# Shaping an antibody Fv against a Bacillota resolvase

The Fv covers a largely helical face of a resolvase from Bacillota, where two helices and their adjoining loops present hydrophobic side chains among acidic and basic ones. Nothing here has been tested at the bench: the structures and all effects on binding are computed.

Target: MSSVKFGYMRVSTFDQNLDRQEQQLKEVGCEQIFYEKITGTKRDRPELNRMLEFLRPGDTVIVTDLTRLSCSTKDLLEITELIATKGAHLQSLKES

Starting Fv: VH: QVQLQQSGPELVRPGASVKMSCKASGYKFTFYSMHWVKQRPGQALEWIGMIDSLSGYETLNQKFRGKATLNVDKSSNTAYMQLSSLTSEDSAVYYCARLWGSENYWGQGTTLTVSS VL: DIQMTQSPASLSASVGETVTITCRASENIGDYFTWYQQKQGKSPQLLVYNADNLAEGVPSRFSGSGSGTQFSLKINSLQPEDFGGYFCQHQNPYGVTFGGGTKLEVK

Numbering runs sequentially along each chain. Binder residues are marked VH or VL, and unmarked residues are the target's. Each mutant is built on, and compared with, the best design so far, called the template.

## VH Y32S with VL D31K and P93Y

These substitutions leave a far weaker predicted binder, with no reliable placement on the target. In the template, VH Tyr32 rests on Lys86, VL Asp31 pairs with Arg56, and VL Pro93 sits against Phe34, Arg50 and Phe54. Reversing the charge beside Arg56 is one plausible liability among the three.

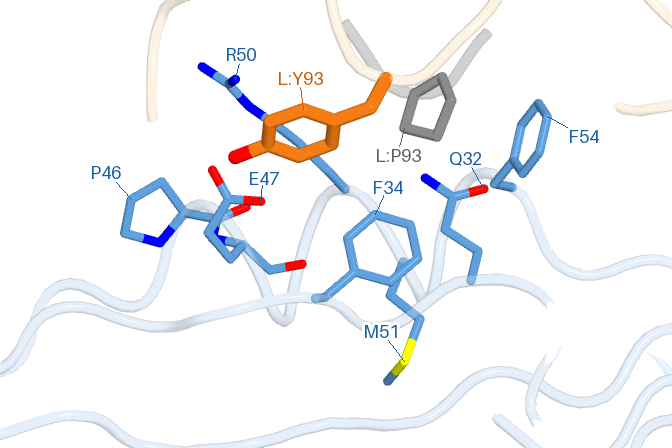
VL P93Y, overlaid on the template's pose near Phe34, Arg50 and Phe54, with the old side chain gray, the new one orange and target residues blue. In every panel, a dashed line is a polar contact in that particular model; only those that persist from model to model count as bonds in the text.

## VH M34I and Y57F

Honestly, this mutant looks like an improvement in the model, and it becomes the template. Neither residue at VH 34 makes a lasting contact, VH Phe57 lies on Pro46 as the tyrosine did, and VH Trp100 loses a hydrogen bond to the Glu53 backbone. The contacts do not explain the gain.

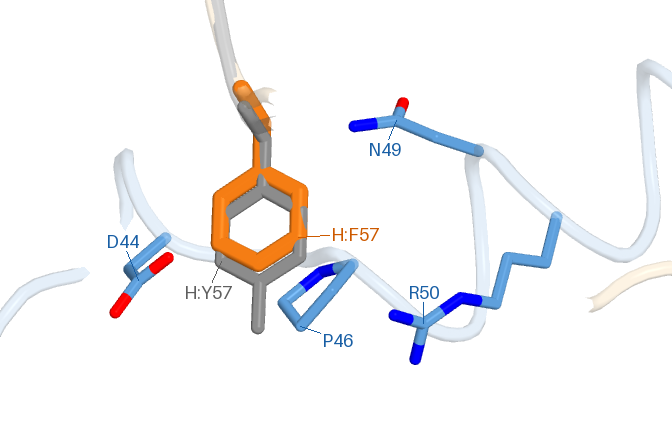
VH Y57F beside Pro46, Asn49 and Arg50.

## VH D52M

With VH D52M, the predicted hold on the target tightens, and the substitution is kept. The aspartate hydrogen-bonded to Asn49, whereas methionine lies across Pro46, Asn49 and Arg50. VH Ser55 lets go of Asn49, but VH Trp100 regains its bond to Glu53 and the VL Pro93 backbone gains one to Arg50. A longer, uncharged side chain probably suits this helix better, with acidic Glu53 nearby.

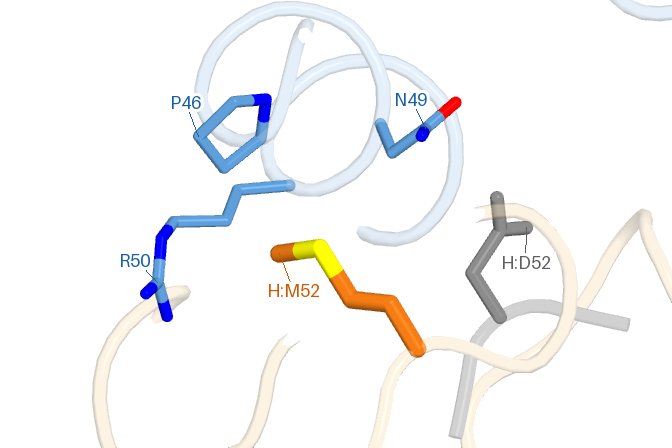
VH D52M with Pro46, Asn49 and Arg50.

## VL P93S

VL P93S underperforms the template in the prediction and is set aside. Serine still meets Arg50 and Phe54, but loses the proline's contact with Phe34 and its backbone bond to Arg50. The ring likely supplies both nonpolar surface and a useful loop shape.

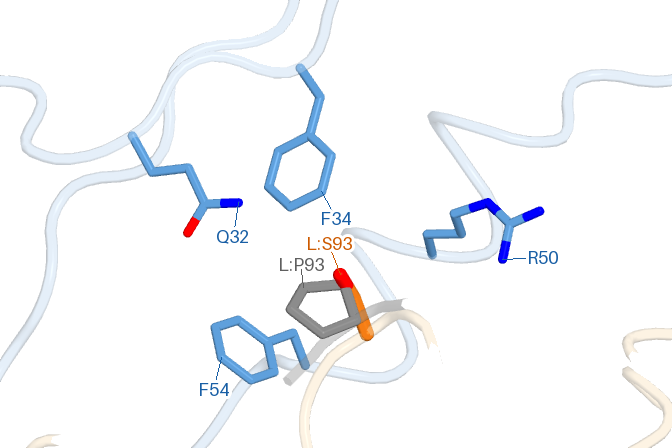
VL P93S near Phe34, Arg50 and Phe54.

## VH K28R with VL Q91K and N92S

Carrying these substitutions, the Fv is predicted to bind more strongly, and it becomes the template. VH Arg28 forms a salt bridge with Glu81, which the lysine had stopped reaching. VL Gln91 only grazed Phe54, but VL Lys91 engages Glu53 through a salt bridge and a backbone hydrogen bond. VL 92 remains peripheral.

VH His35 also picks up Glu53, while some hydrogen bonds elsewhere come and go. Matching the two glutamates with positive charges is the likely benefit, though no substitution is tested alone.

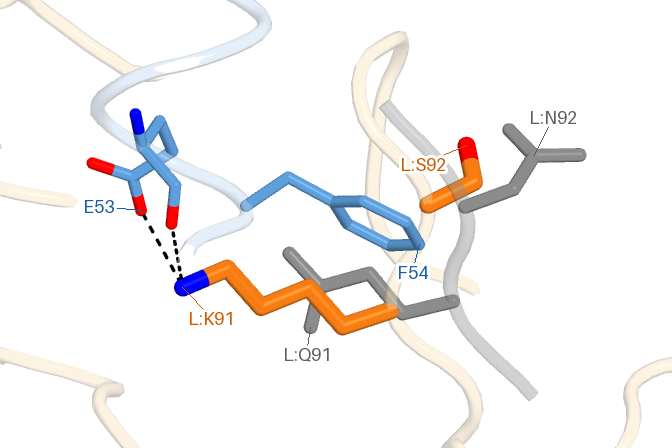
VL Q91K and N92S beside Glu53 and Phe54.

## VH F31H and F57Y with VL K91E and S92N

This set leaves a much weaker predicted binder, in a shifted pose. VH His31 gives up the phenylalanine's packing against Glu81, Leu82 and Thr85, and VH Tyr57 keeps only Pro46. VL 92 still just brushes Phe54. The salt bridges from VL 91 and VH Arg28 both disappear, and Glu53 presumably repels the new VL Glu91.

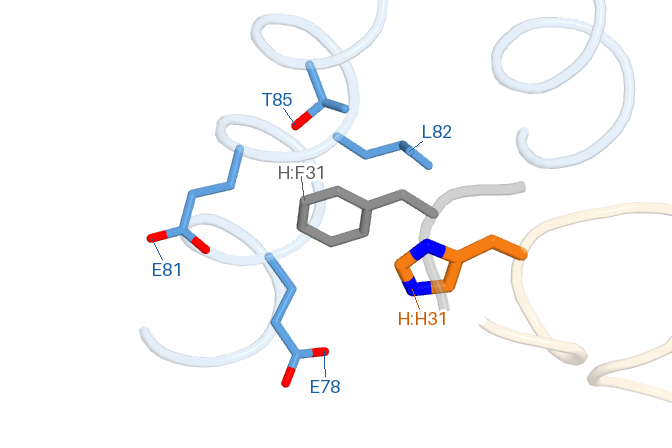
VH F31H near Glu81, Leu82 and Thr85.

## VH Y32F, S33P and H35A with VL Y94G

This mutant looks like a long step backward, and the model cannot settle on a pose. It removes the side chains through which VH Ser33 and VH His35 bond to Glu53, and VL Tyr94 to Glu47. Those losses seem more serious than the conservative change at VH 32, over Lys86.

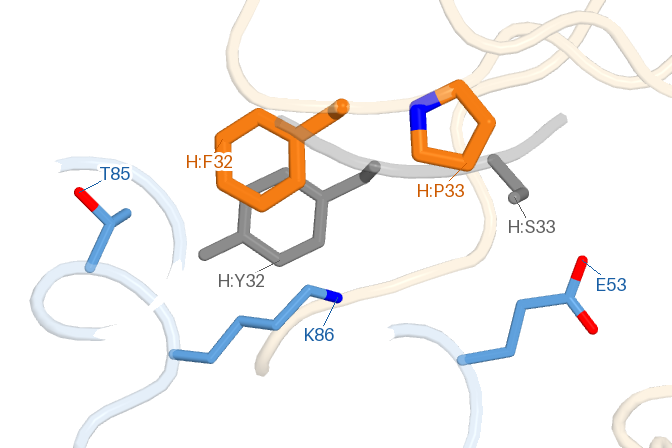
VH Y32F and S33P with Glu53, Thr85 and Lys86.

## VH F31L and S55L with VL N50I

Here the predicted grip loosens sharply. VH Leu31 retains Leu82 and Thr85, but loses Glu81 and the backbone bond to Lys86. VH Leu55 and VL Ile50 merely lean on Asn49 and Arg56, where their predecessors made hydrogen bonds. Added nonpolar contact, including VL Ile50 against Met1, apparently cannot repay these losses.

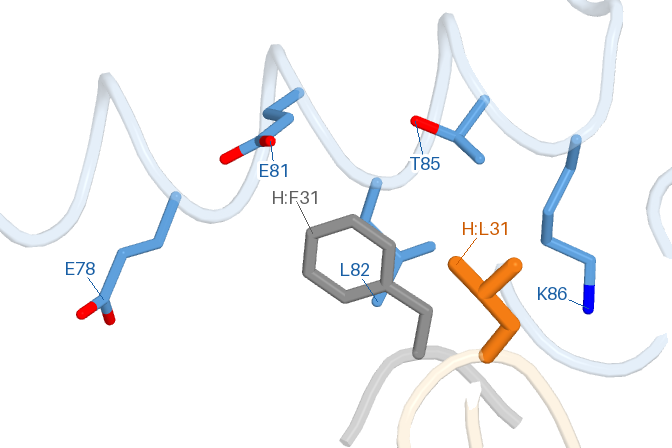
VH F31L near Glu81, Leu82, Thr85 and Lys86.

## VL Y32N and S92L

This pair falls far below the template in the calculation, with no dependable pose. VL Tyr32 spanned Phe54 and Arg56, which the small asparagine is unlikely to manage. Leucine also adds bulk at VL 92, where serine hardly met Phe54, so either could be responsible.

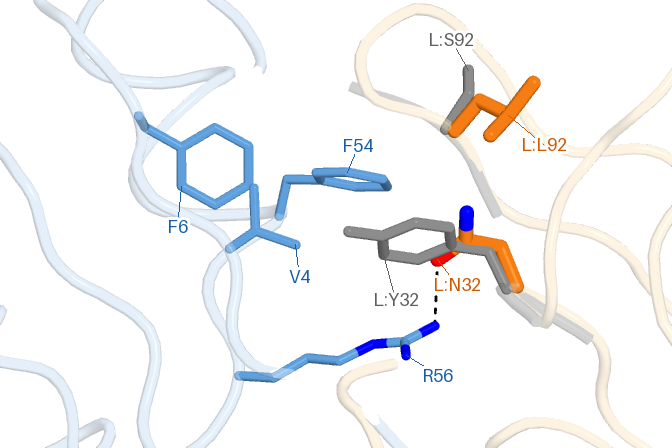
VL Y32N and S92L near Phe54 and Arg56.

## VH Y32H, S33M and L99I

Carrying these changes, the Fv makes a far weaker predicted interaction and docks differently. VH 32 leaves Lys86, VH Met33 lands on Gln32 and Phe54 instead of bonding to Glu53, and VH 99 loses its faint touch on Glu53. Methionine may be too large for the original arrangement.

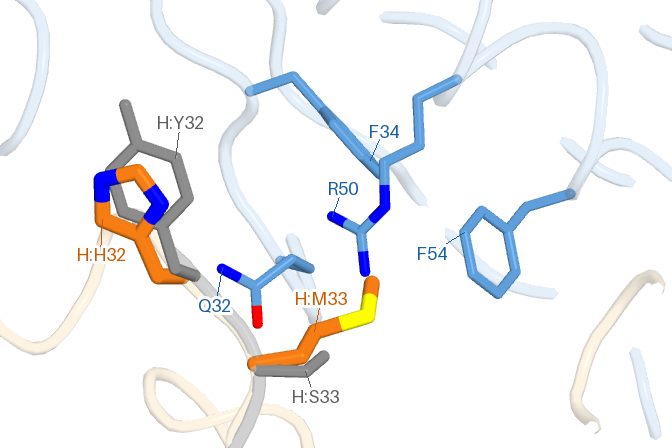
VH S33M and Y32H near Gln32, Phe34 and Phe54, with the old binder overlaid on the new pose.

## VH Y32F and M52Q

These two leave an about equally good predicted binder, so the template stays. VH Phe32 keeps Lys86 and adds Thr85, while VH Gln52 keeps Asn49 but loses the contact methionine had by now made with Leu52. Unless the effects cancel, the VH Tyr32 hydroxyl is dispensable and VH 52 accepts another long, neutral side chain.

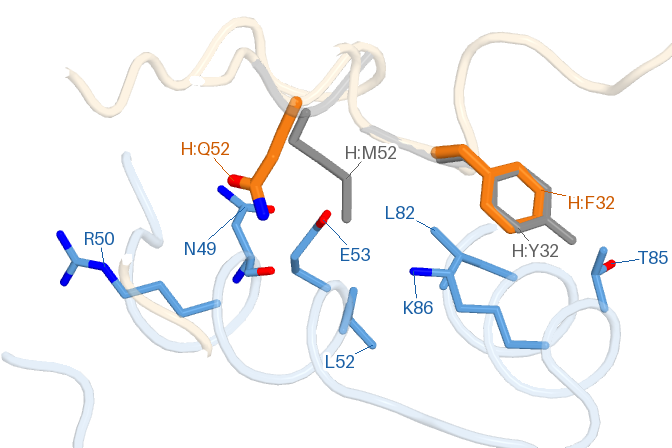
VH M52Q and Y32F with Asn49, Leu52, Thr85 and Lys86.

## VH F31W, S55V and F57L with VL Y32E

In the model this mutant looks like a major setback, with no credible docking. It alters three aromatic contacts: VH Phe31 on Leu82 and its neighbors, VH Phe57 on Pro46, and VL Tyr32 on Phe54 and Arg56. Valine also lacks the hydroxyl that VH Ser55 offered Asn49. The blame cannot be divided.

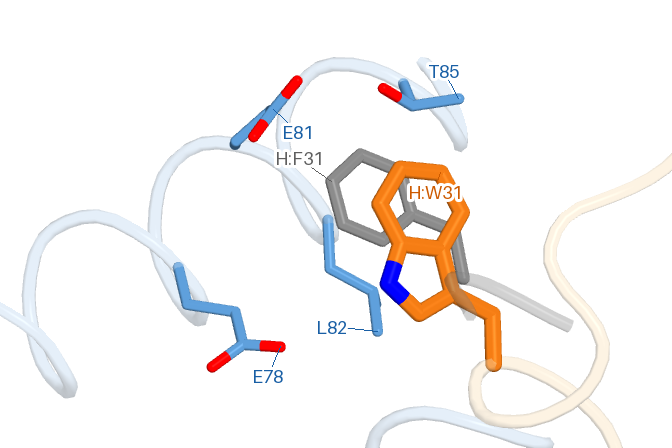
VH F31W near Glu81, Leu82 and Thr85.

## VH F57Y and L99F with VL N50K and Y94N

With this set, the computed hold slackens greatly. VL Lys50 replaces a hydrogen bond to Arg56 with a nearby positive charge, a likely repulsion. VL Asn94 bonds to Arg50 but gives up the tyrosine's link to Glu47. VH Tyr57 loses contact with Arg50, and VH 99 still only skims Glu53.

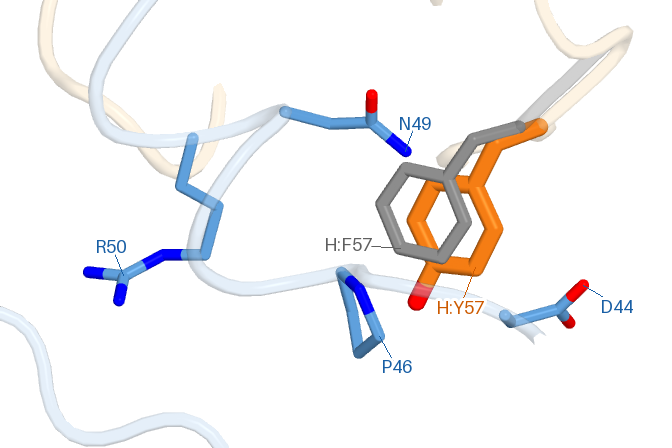
VH F57Y beside Pro46, Asn49 and Arg50.

## VH F57Y and L99R with VL Y32F and P93N

This combination is predicted to trail the template badly, and its pose is too uncertain to read. Losing VL Pro93 from Phe34, Arg50 and Phe54 is a suspect, given the serine result. The new charge at VH 99, near Glu53, and the two aromatic swaps may also contribute.

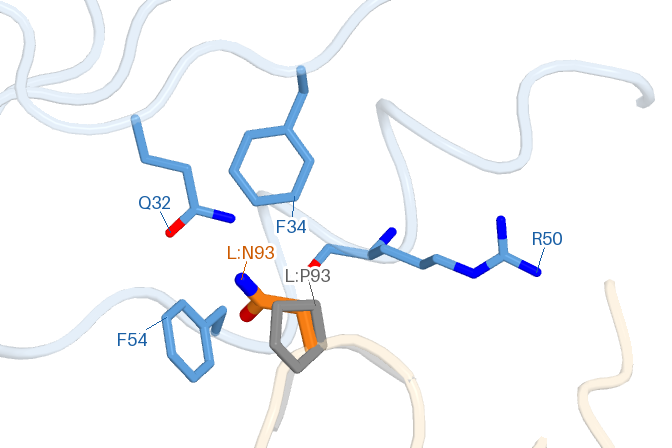
VL P93N overlaid on the template's pose near Phe34, Arg50 and Phe54.

## VH S102A

Carrying VH S102A, the Fv roughly matches the template in predicted strength, and the change is not adopted. Neither side chain makes steady contact with the target, which fits the neutral result.

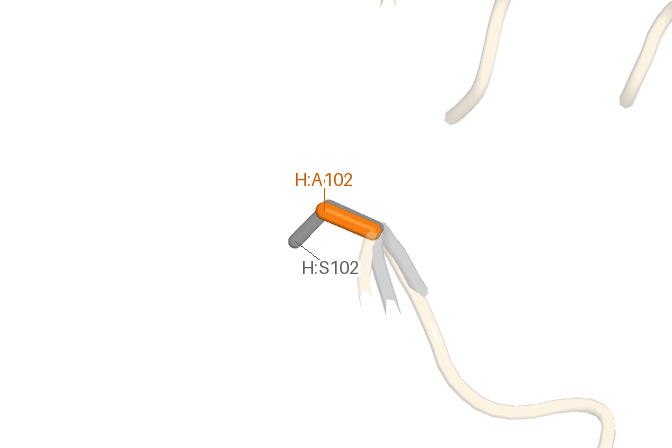
VH S102A, with no target residue close enough to be drawn.

## VH S33G, L54F, S55G and G101T

These substitutions leave a stronger predicted binder, and all are kept. VH Leu54 barely reached Glu78 and Leu82, whereas VH Phe54 settles against both and against Ile79. VH Gly33 and VH Gly55 use their backbones to bond to Glu53 and Asn49, the serines' former partners. VH Thr101 meets Arg56, which the glycine did not, as VH Trp100 relinquishes it. Fuller packing with polar links preserved may explain the gain, but the credit belongs to the set.

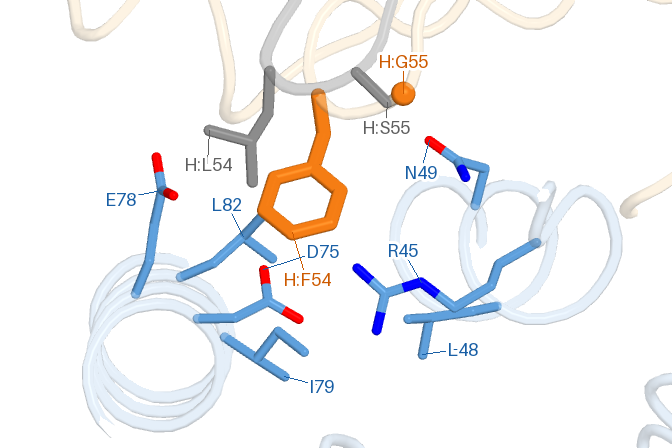
VH L54F and S55G with Asn49, Glu78, Ile79 and Leu82.

## What this target wants from a binder

That last mutant is the best overall, predicted to bind far better than the starting Fv, with a confidently modelled interface.

Final Fv: VH: QVQLQQSGPELVRPGASVKMSCKASGYRFTFYGIHWVKQRPGQALEWIGMIMSFGGFETLNQKFRGKATLNVDKSSNTAYMQLSSLTSEDSAVYYCARLWTSENYWGQGTTLTVSS VL: DIQMTQSPASLSASVGETVTITCRASENIGDYFTWYQQKQGKSPQLLVYNADNLAEGVPSRFSGSGSGTQFSLKINSLQPEDFGGYFCQHKSPYGVTFGGGTKLEVK

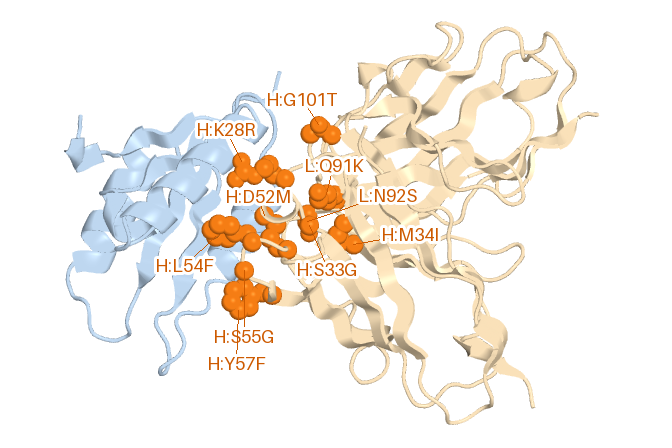
The final complex, with the target pale blue, the binder pale orange and side chains that differ from the start as orange spheres.

The predictions favor aromatic cover for the target's exposed nonpolar surfaces: VH Phe31 and VH Phe54 around Leu82, VH Trp100 on Pro57 and Lys86, a ring at VH 32 on Lys86, and VL Tyr32 on Phe54. VH Phe57 ends up against Asp44 and Arg45. Single substitutions support methionine over aspartate at VH 52, and proline over serine at VL 93.

Around that packing, the favored designs complement the target's charges. Glu53 takes VL Lys91 and VH His35, Glu81 takes VH Arg28, and Arg56 takes VL Asp31 and VL Asn50. VL Tyr94 bonds to Glu47, while small residues at VH 33 and VH 55 keep the links to Glu53 and Asn49.

The predictions argue against positive charge beside Arg56, negative charge beside Glu53, bulk at VH 33 or VH 55, and replacing VH Phe31 or VL Tyr32. These warnings come from mutants with several substitutions, so each is an inference.